Mutating a nanobody against NrdI

The target is protein NrdI from Bacillota: MKIYYASRMGKVEKLAKMVSEEAIKIETADLEVNEDFVLFTYTDGHGIVPAIVEEFLKNTHAHLKGVVVSGSMERHADTYCFAGDIIAKEYNVPCLYKVDGAGTQEDVTAIQELLSK

The starting nanobody, numbered sequentially rather than by an antibody scheme: EVQLVESGGGLVQAGGSLRLFCAASGFTFSTYHMAWLRQAPGKRREWVAYITYRGITLYADSVRDRFTISRDNAKNTVSLQMNSLKPEDTAIYFCAAAERQSGKTSSPPPPKWHWGQGTQVTVSS

Predicted complex (target, then binder):
């Protein structure tokens, strides 16, 4: 399963690369996607889907199979990982995993097991 | 310039229902995310319900299946239907709005939320 990720502070990048060295950063919204993928994303502000992710998914959602989302339990507990739930509802895909910050090795192992199925 | 005016608050018995309204003006309503927040006495303001500019809804766990957020882009209103009310729902309820940002830039600033003045909801036991 291919992984595409958006990262602002490097936390999602660290997580995605620990899950798969081949994870691809979304540097622009115009990136072409020709194969099924899982999205790794952060939550922007108070639960908002990051703008680059929203634009990226307009052209790629036909290949989207699920989302892994990072949030901050300390700073945004009430809107924790809302971006993942929004994407899941909009494109009818599962929100596969929610992670606090960059996550732990336990999170990495759990995500790898989910993606191997 | 962004104007948000809440209405429909009041006193209601536990188990009852209430519908809040938010009239919006001074911006292009259809391009804004909308939300309801609440602040109980002595507590932090908390997010209650969220509706994207495209109509996707999310709810805090404490109100899931009891509250329904909806928007009417023709009337520039957002509403919150509150059913099965509990004393712990007593709070000032705020309408909030944030403009959808373009995703063409790689690092847009976080969205800015605007709030109304709020409307009091009191649920008696």
């Amino acid at each position: 399963m291919k992984i595409y990720y958006a990262s602002r502070m490097g936390k999602v990048e660290k997580l995605a690369k620990m899950v798969s060295e081949e994870a691809i950063k979304i540097e622009t919204a115009d990136l072409e996607v020709n194969e099924d993928f899982v999205l790794f994303t952060y939550t922007d502000g108070h639960g908002i889907v990051p703008a680059i992710v929203e634009e990226f998914l307009k052209n790629t959602h036909a290949h989207l199979k699920g989302v892994v989302v990072s949030g901050s339990m300390e700073r945004h507990a009430d809107t924790y990982c809302f971006a993942g739930d929004i994407i899941a509802k909009e494109y009818n895909v599962p929100c596969l995993y929610k992670v606090d910050g960059a996550g732990t090795q336990e999170d990495v192992t759990a995500i790898q097991e989910l993606l191997s199925k | 310039e962004v104007q948000l005016v809440e209405s429909g608050g009041g006193l209601v018995q536990a188990g009852g229902s209430l519908r809040l309204f938010c009239a919006a003006s001074g911006f292009t309503f259809s391009t804004y995310h909308m939300a309801w927040l609440r602040q109980a006495p002595g507590k932090r303001r908390e997010w209650v319900a969220y509706i994207t500019y495209r109509g996707i809804t999310l709810y805090a766990d404490s109100v899931r299946d009891r509250f329904t957020i909806s928007r009417d882009n023709a009337k520039n209103t957002v509403s919150l239907q509150m059913n099965s009310l509990k004393p712990e729902d007593t709070a000032i309820y705020f309408c909030a709005a944030a403009e959808r940002q373009s995703g063409k830039t790689s690092s847009p600033p976080p969205p800015k939320w605007h709030w109304g003045q709020g409307t009091q909801v009191t649920v008696s036991s």

The site combines hydrophobic target residues (Ile48, Phe82, Ile86) with acidic ones (Glu54, Glu55, Glu90). The binder's CDR2 covers Ile86 with Tyr50, Thr52, Ile56 and Leu58, while its His33, Pro111 and Trp113 gather around Ile48. Binder Arg54 forms a salt bridge with Glu90, and binder Arg100 does so with Glu54 and Glu55. All structures and binding outcomes here are computed, not measured. Each step mutates the working design, meaning the best sequence so far.

The sequence containing Y50I+T52L is predicted to bind more loosely than the start. In the starting design, both CDR2 positions touch target Ile86, and Tyr50 also reaches target Ile48. The mutant cannot be placed reliably, so its contacts are unknown, but aliphatic side chains apparently do not guarantee a fit to this hydrophobic patch.

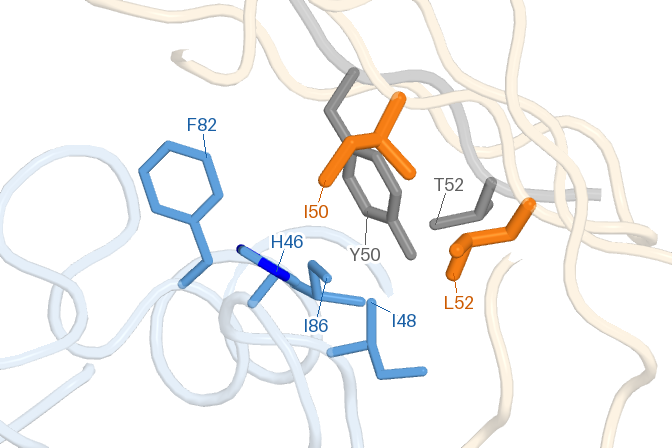
Y50I+T52L near target Ile48, Phe82 and Ile86, with old side chains gray, new ones orange and target residues blue. Throughout, dashed lines are the polar contacts of just the one model drawn; a bond that most other predictions lack is treated as absent in the text.

In simulations of the complex, the R100Y+P110E variant is predicted to bind about as favorably as the start, and it is not kept. In CDR3, Tyr100 trades arginine's salt bridges for packing against target Glu54 and Glu55 and a hydrogen bond to the latter. Glu110 forms a salt bridge with target Arg8, which the proline only grazed. The gains and losses may cancel.

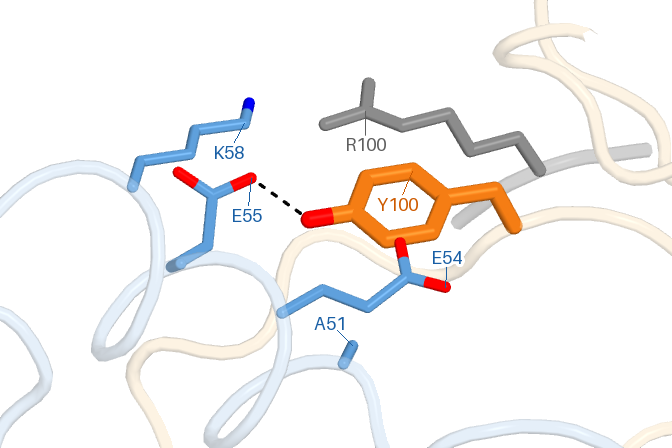
R100Y beside target Glu54, Glu55 and Lys58.

Swapping in Y50V+I56Y is expected to leave a weaker binder. The pair removes the ring lying against target Ile48 and Ile86 and adds one where binder Ile56 meets target Ile86, Lys89 and Glu90. No dependable pose emerges, so neither mutation can be singled out.

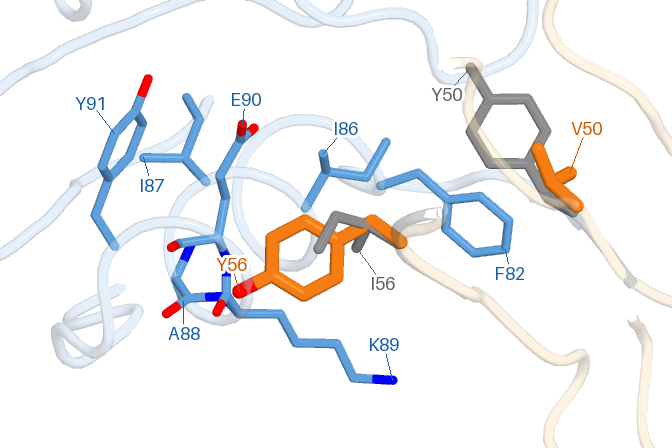
Y50V+I56Y laid onto the earlier pose, near target Phe82, Ile86, Lys89 and Glu90.

The T52F+P111V variant is predicted to bind less avidly than the start. Binder Thr52 normally rests on target Ile86, and Pro111 on target Asp44 and Ile48. The new placement is uncertain, so crowding by phenylalanine and loss of proline's stiffness are only possible causes.

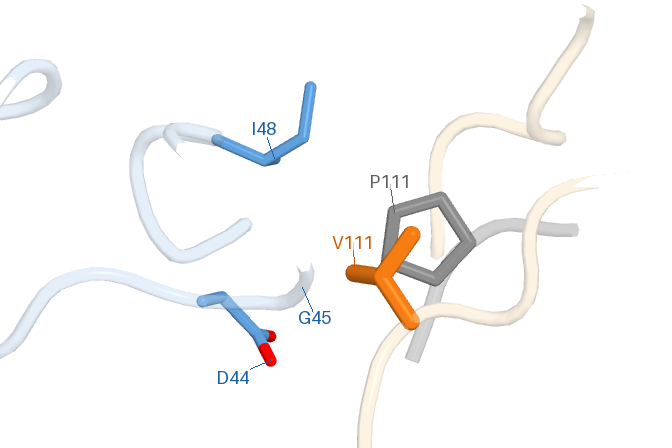
P111V beside target Asp44, Gly45 and Ile48.

Introduce R100Y+Q101R and you get a predicted improvement in binding, making this the working design. Binder Tyr100 lies against target Glu54 and hydrogen-bonds to Glu55, giving up the salt bridges but also removing a positive charge near target Lys58. Binder Arg101 only brushes target Ala51, as the glutamine did. It may preserve useful charge near an acidic surface, but neither mutation is tested alone.

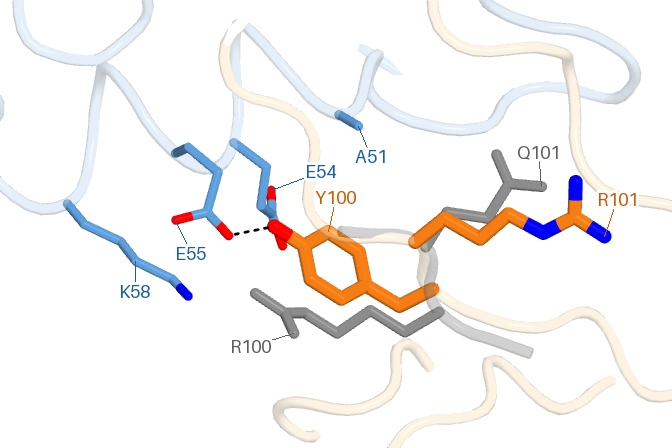
R100Y+Q101R near target Ala51, Glu54, Glu55 and Lys58.

G103A is expected to make the nanobody a tighter binder, and it is carried forward. Glycine and alanine both just skim target Ala29, Ala51, Ile52 and Glu55, so the contacts do not explain the gain. Alanine restricts backbone motion and might steady CDR3.

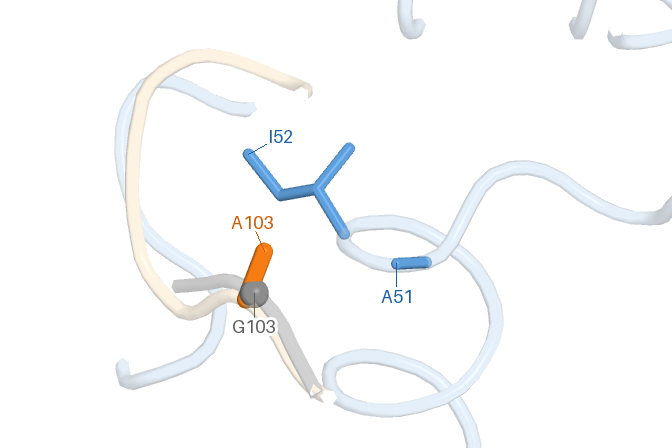
G103A near target Ala51 and Ile52.

The sequence containing Y50R+P108M is predicted to bind more tightly and becomes the working design. Where Tyr50 touched target Ile86, Arg50 lies against target Phe82 and hydrogen-bonds to the backbone of His46 and Gly47. Arginine suits such a spot, with a long stem for packing and a tip that donates to carbonyls. Binder position 108 exchanges a backbone hydrogen bond to target Arg8 for methionine packing on target Ala51.

Elsewhere, binder Ser102 and Ala103 gain hydrogen bonds to the target backbone at Glu55 and Ala51 respectively, and Ser106 meets target Ile52. Binder His33, Tyr53 and Ile56 each give up a contact. The credit belongs to the pair.

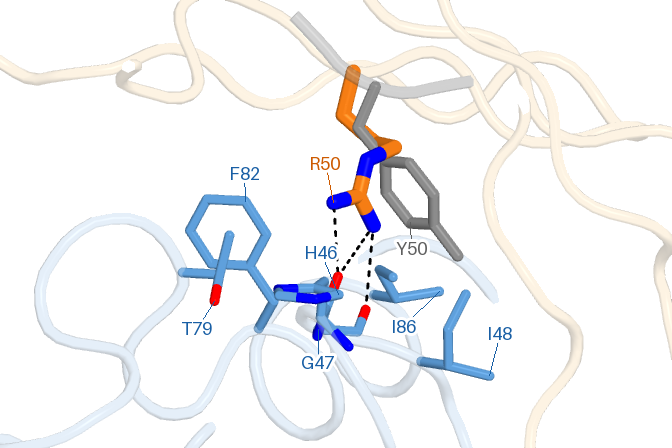
Y50R among target His46, Gly47, Phe82 and Ile86.

In simulations, the Y100S+P111D variant is computed to bind far less favorably than the working design. Binder Tyr100 had covered target Glu54, and Pro111 target Ile48. The mutant has no trustworthy pose, but serine may be too short, and aspartate would bring charge to a hydrophobic contact.

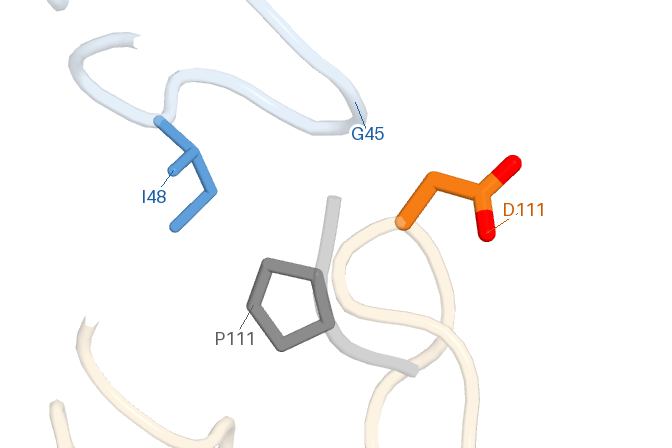
P111D laid onto the earlier pose, beside target Gly45 and Ile48.

Swapping in R50I+P109W is expected to leave a much weaker binder. Ile50 still touches target Phe82, but its side chain cannot hydrogen-bond to the His46 and Gly47 backbone. Binder Trp109 merely grazes target Asp44, as the proline grazed Arg8. CDR3 also loses contacts with target Ala51, so the damage may involve both loops.

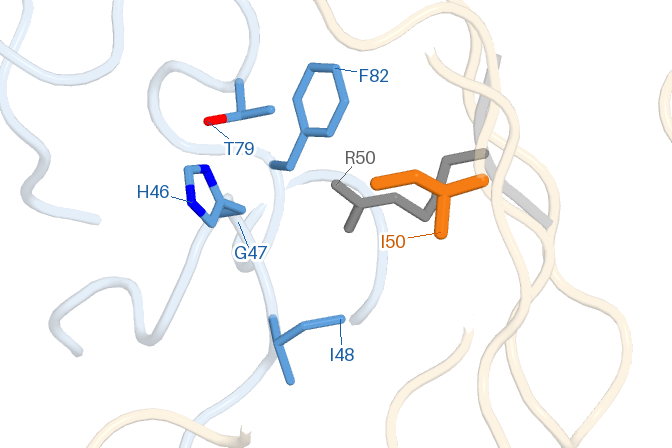
R50I beside target His46, Gly47 and Phe82.

The R54Y variant is predicted to bind far less avidly. The tyrosine packs against and hydrogen-bonds to target Glu54 and Glu90, which looks attractive, but the salt bridge to Glu90 is gone. Since this is a single mutation, it suggests that positive charge matters more here than extra neutral contacts.

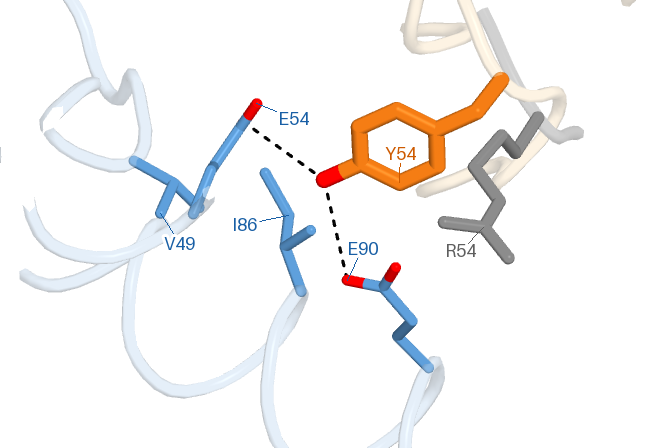
R54Y near target Glu54, Ile86 and Glu90.

Introduce S102H and you get a large decline in predicted binding. Binder Ser102 hydrogen-bonds to both the side chain and the backbone of target Glu55, and histidine loses the backbone bond. Binder Ala103 and Met108 also lose their hold on target Ala51, as though the larger ring props the loop away.

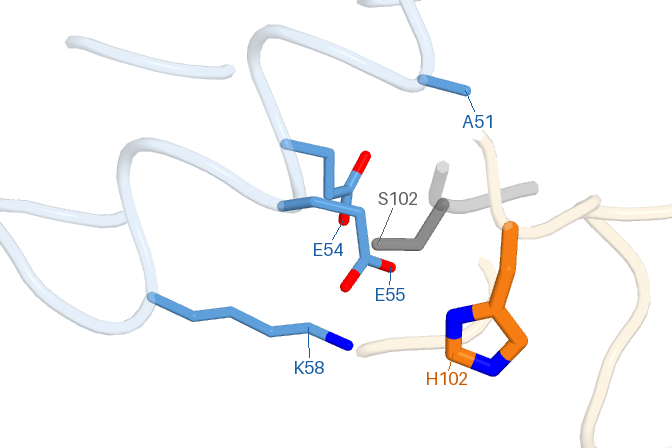
S102H beside target Ala51 and Glu55.

A103H+K104S is expected to make the nanobody a looser binder. Ala103 had bonded backbone to backbone with target Ala51, whereas His103 finds no lasting contact. Binder Lys104 had a salt bridge with target Asp30 and backbone hydrogen bonds to Thr28 and Ala29, whereas Ser104 only skims target Ala51 and Ile52. Losing backbone bonds suggests that the loop shifts.

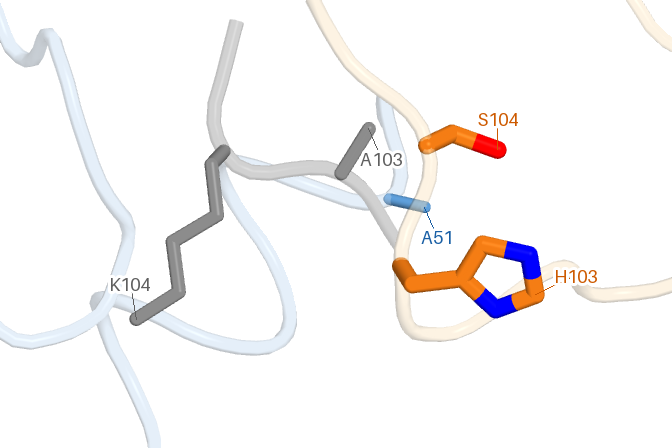
A103H+K104S near target Ala51, with the old binder laid onto the new pose.

The sequence containing I56A is predicted to bind far more loosely. Binder Ile56 rests against target Lys89 and Glu90, while alanine hardly reaches Glu90. Neighboring binder Leu58 also loses its packing on target Ile86 and Lys89. Charged residues have hydrocarbon stems, and isoleucine's bulk probably covers these while supporting the rest of CDR2.

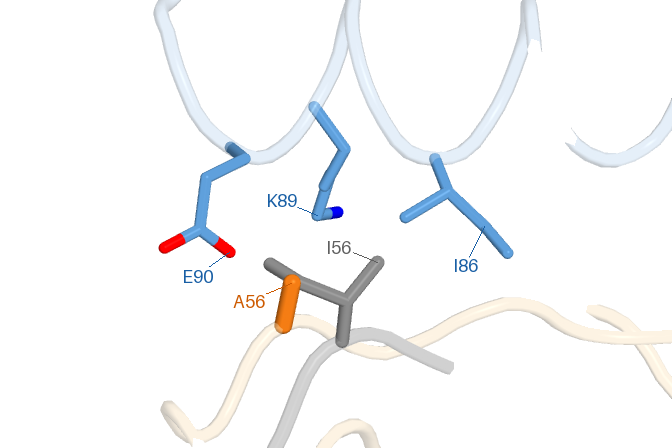
I56A beside target Ile86, Lys89 and Glu90.

In simulations, the M108S variant is predicted to bind less favorably. Serine recovers the backbone hydrogen bond to target Arg8 that proline once made, but gives up packing on target Ala51. This isolates a contribution from binder Met108, plausibly through its nonpolar reach.

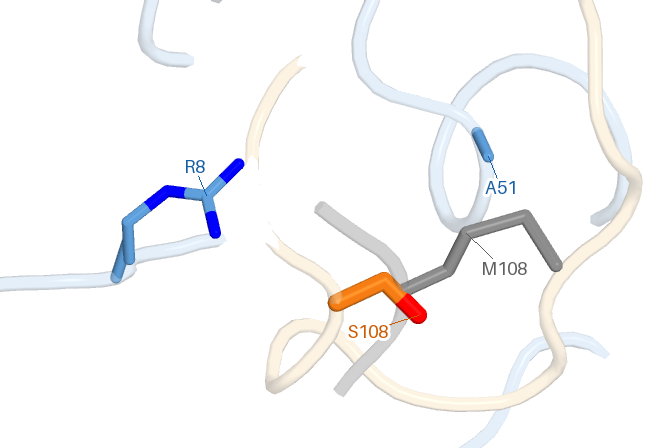
M108S near target Arg8 and Ala51.

Swapping in F29V+R50Y is expected to leave a weaker binder. Position 29, in CDR1, makes no lasting target contact with either side chain. Binder Tyr50 returns to target Ile86 and lacks arginine's bonds to the His46 and Gly47 backbone. That is the likelier cause, though Val29 could disturb the nanobody's own packing.

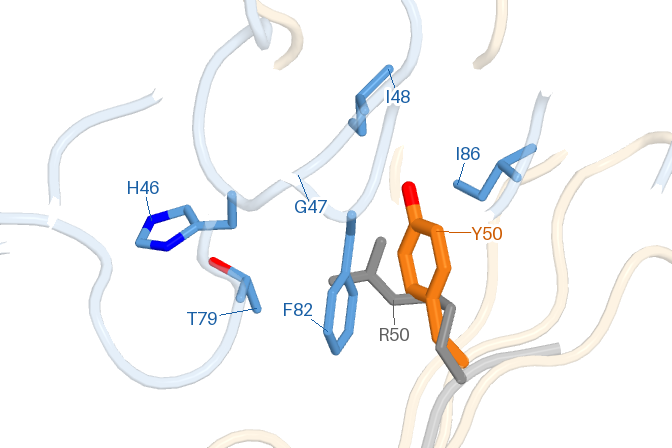
R50Y among target His46, Gly47, Phe82 and Ile86.

The R50Y+Y100R variant is predicted to bind less avidly. Both starting residues return: Tyr50 lies on target Phe82 and Ile86, and Arg100 regains salt bridges with target Glu54 and Glu55, along with its closeness to Lys58. These apparently do not repay the lost Arg50 hydrogen bonds and CDR3 contacts with target Ala51.

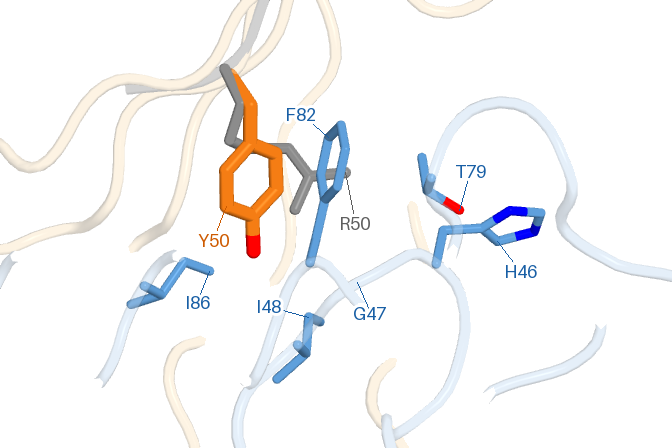
R50Y near target His46, Gly47, Ile48, Phe82 and Ile86.

Introduce R50Y+K104L and you get a decline in modelled binding. Tyr50 again trades bonds to the target backbone for contact with Ile86. Binder Leu104 keeps the backbone bond to target Ala29 but loses the Thr28 bond and the Asp30 salt bridge. The share due to each mutation is unresolved.

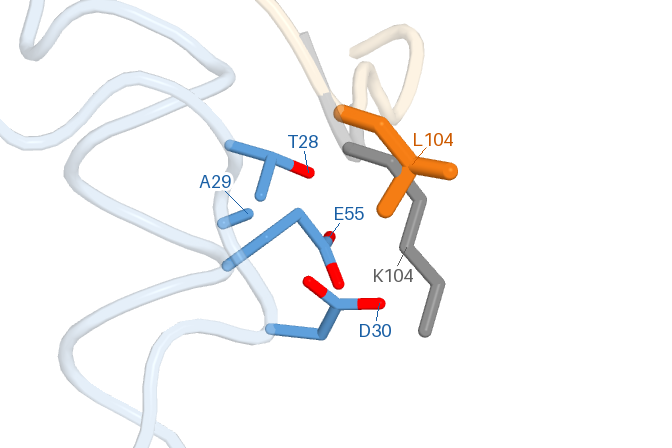
K104L beside target Thr28, Ala29 and Asp30.

The best design overall carries Y50R+R100Y+Q101R+G103A+P108M. It is predicted to bind far better than the start, with a confidently modelled interface.

Its sequence is: EVQLVESGGGLVQAGGSLRLFCAASGFTFSTYHMAWLRQAPGKRREWVARITYRGITLYADSVRDRFTISRDNAKNTVSLQMNSLKPEDTAIYFCAAAEYRSAKTSSMPPPKWHWGQGTQVTVSS

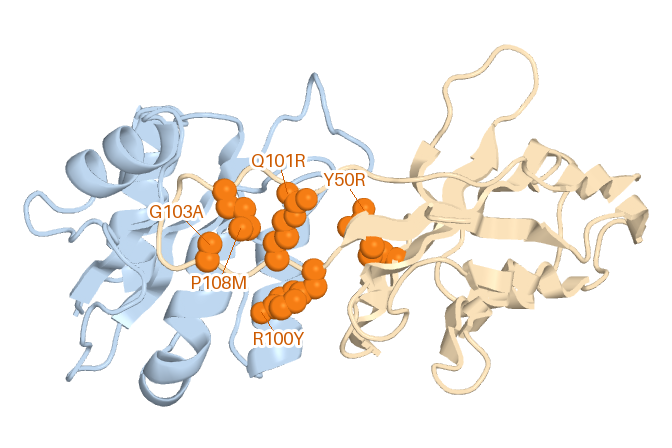
The final complex, with the target pale blue, the binder pale orange and side chains that differ from the start as orange spheres.

Against this target, the predictions favor a CDR2 that combines charge with packing. That means Arg54 facing target Glu90, a substantial hydrophobe at 56 against target Lys89 and Glu90, and Thr52 and Leu58 over target Ile86. They also favor Arg50 reaching the target's His46 and Gly47 backbone, although that position is only ever changed in pairs. Framework Trp47, never mutated, supports the interface at target His46, Asp78 and Thr79.

In CDR3, they favor small residues at 102 and 103 that can approach the target backbone, and a long nonpolar side chain at 108 for target Ala51. Paired mutations lend less direct support to Tyr100 with Arg101, to Lys104 facing target Asp30, and to Pro111 on target Ile48. They argue against bulk at 102, shrinking 56 or 108, and giving up either CDR2 arginine, even when the replacement makes new contacts.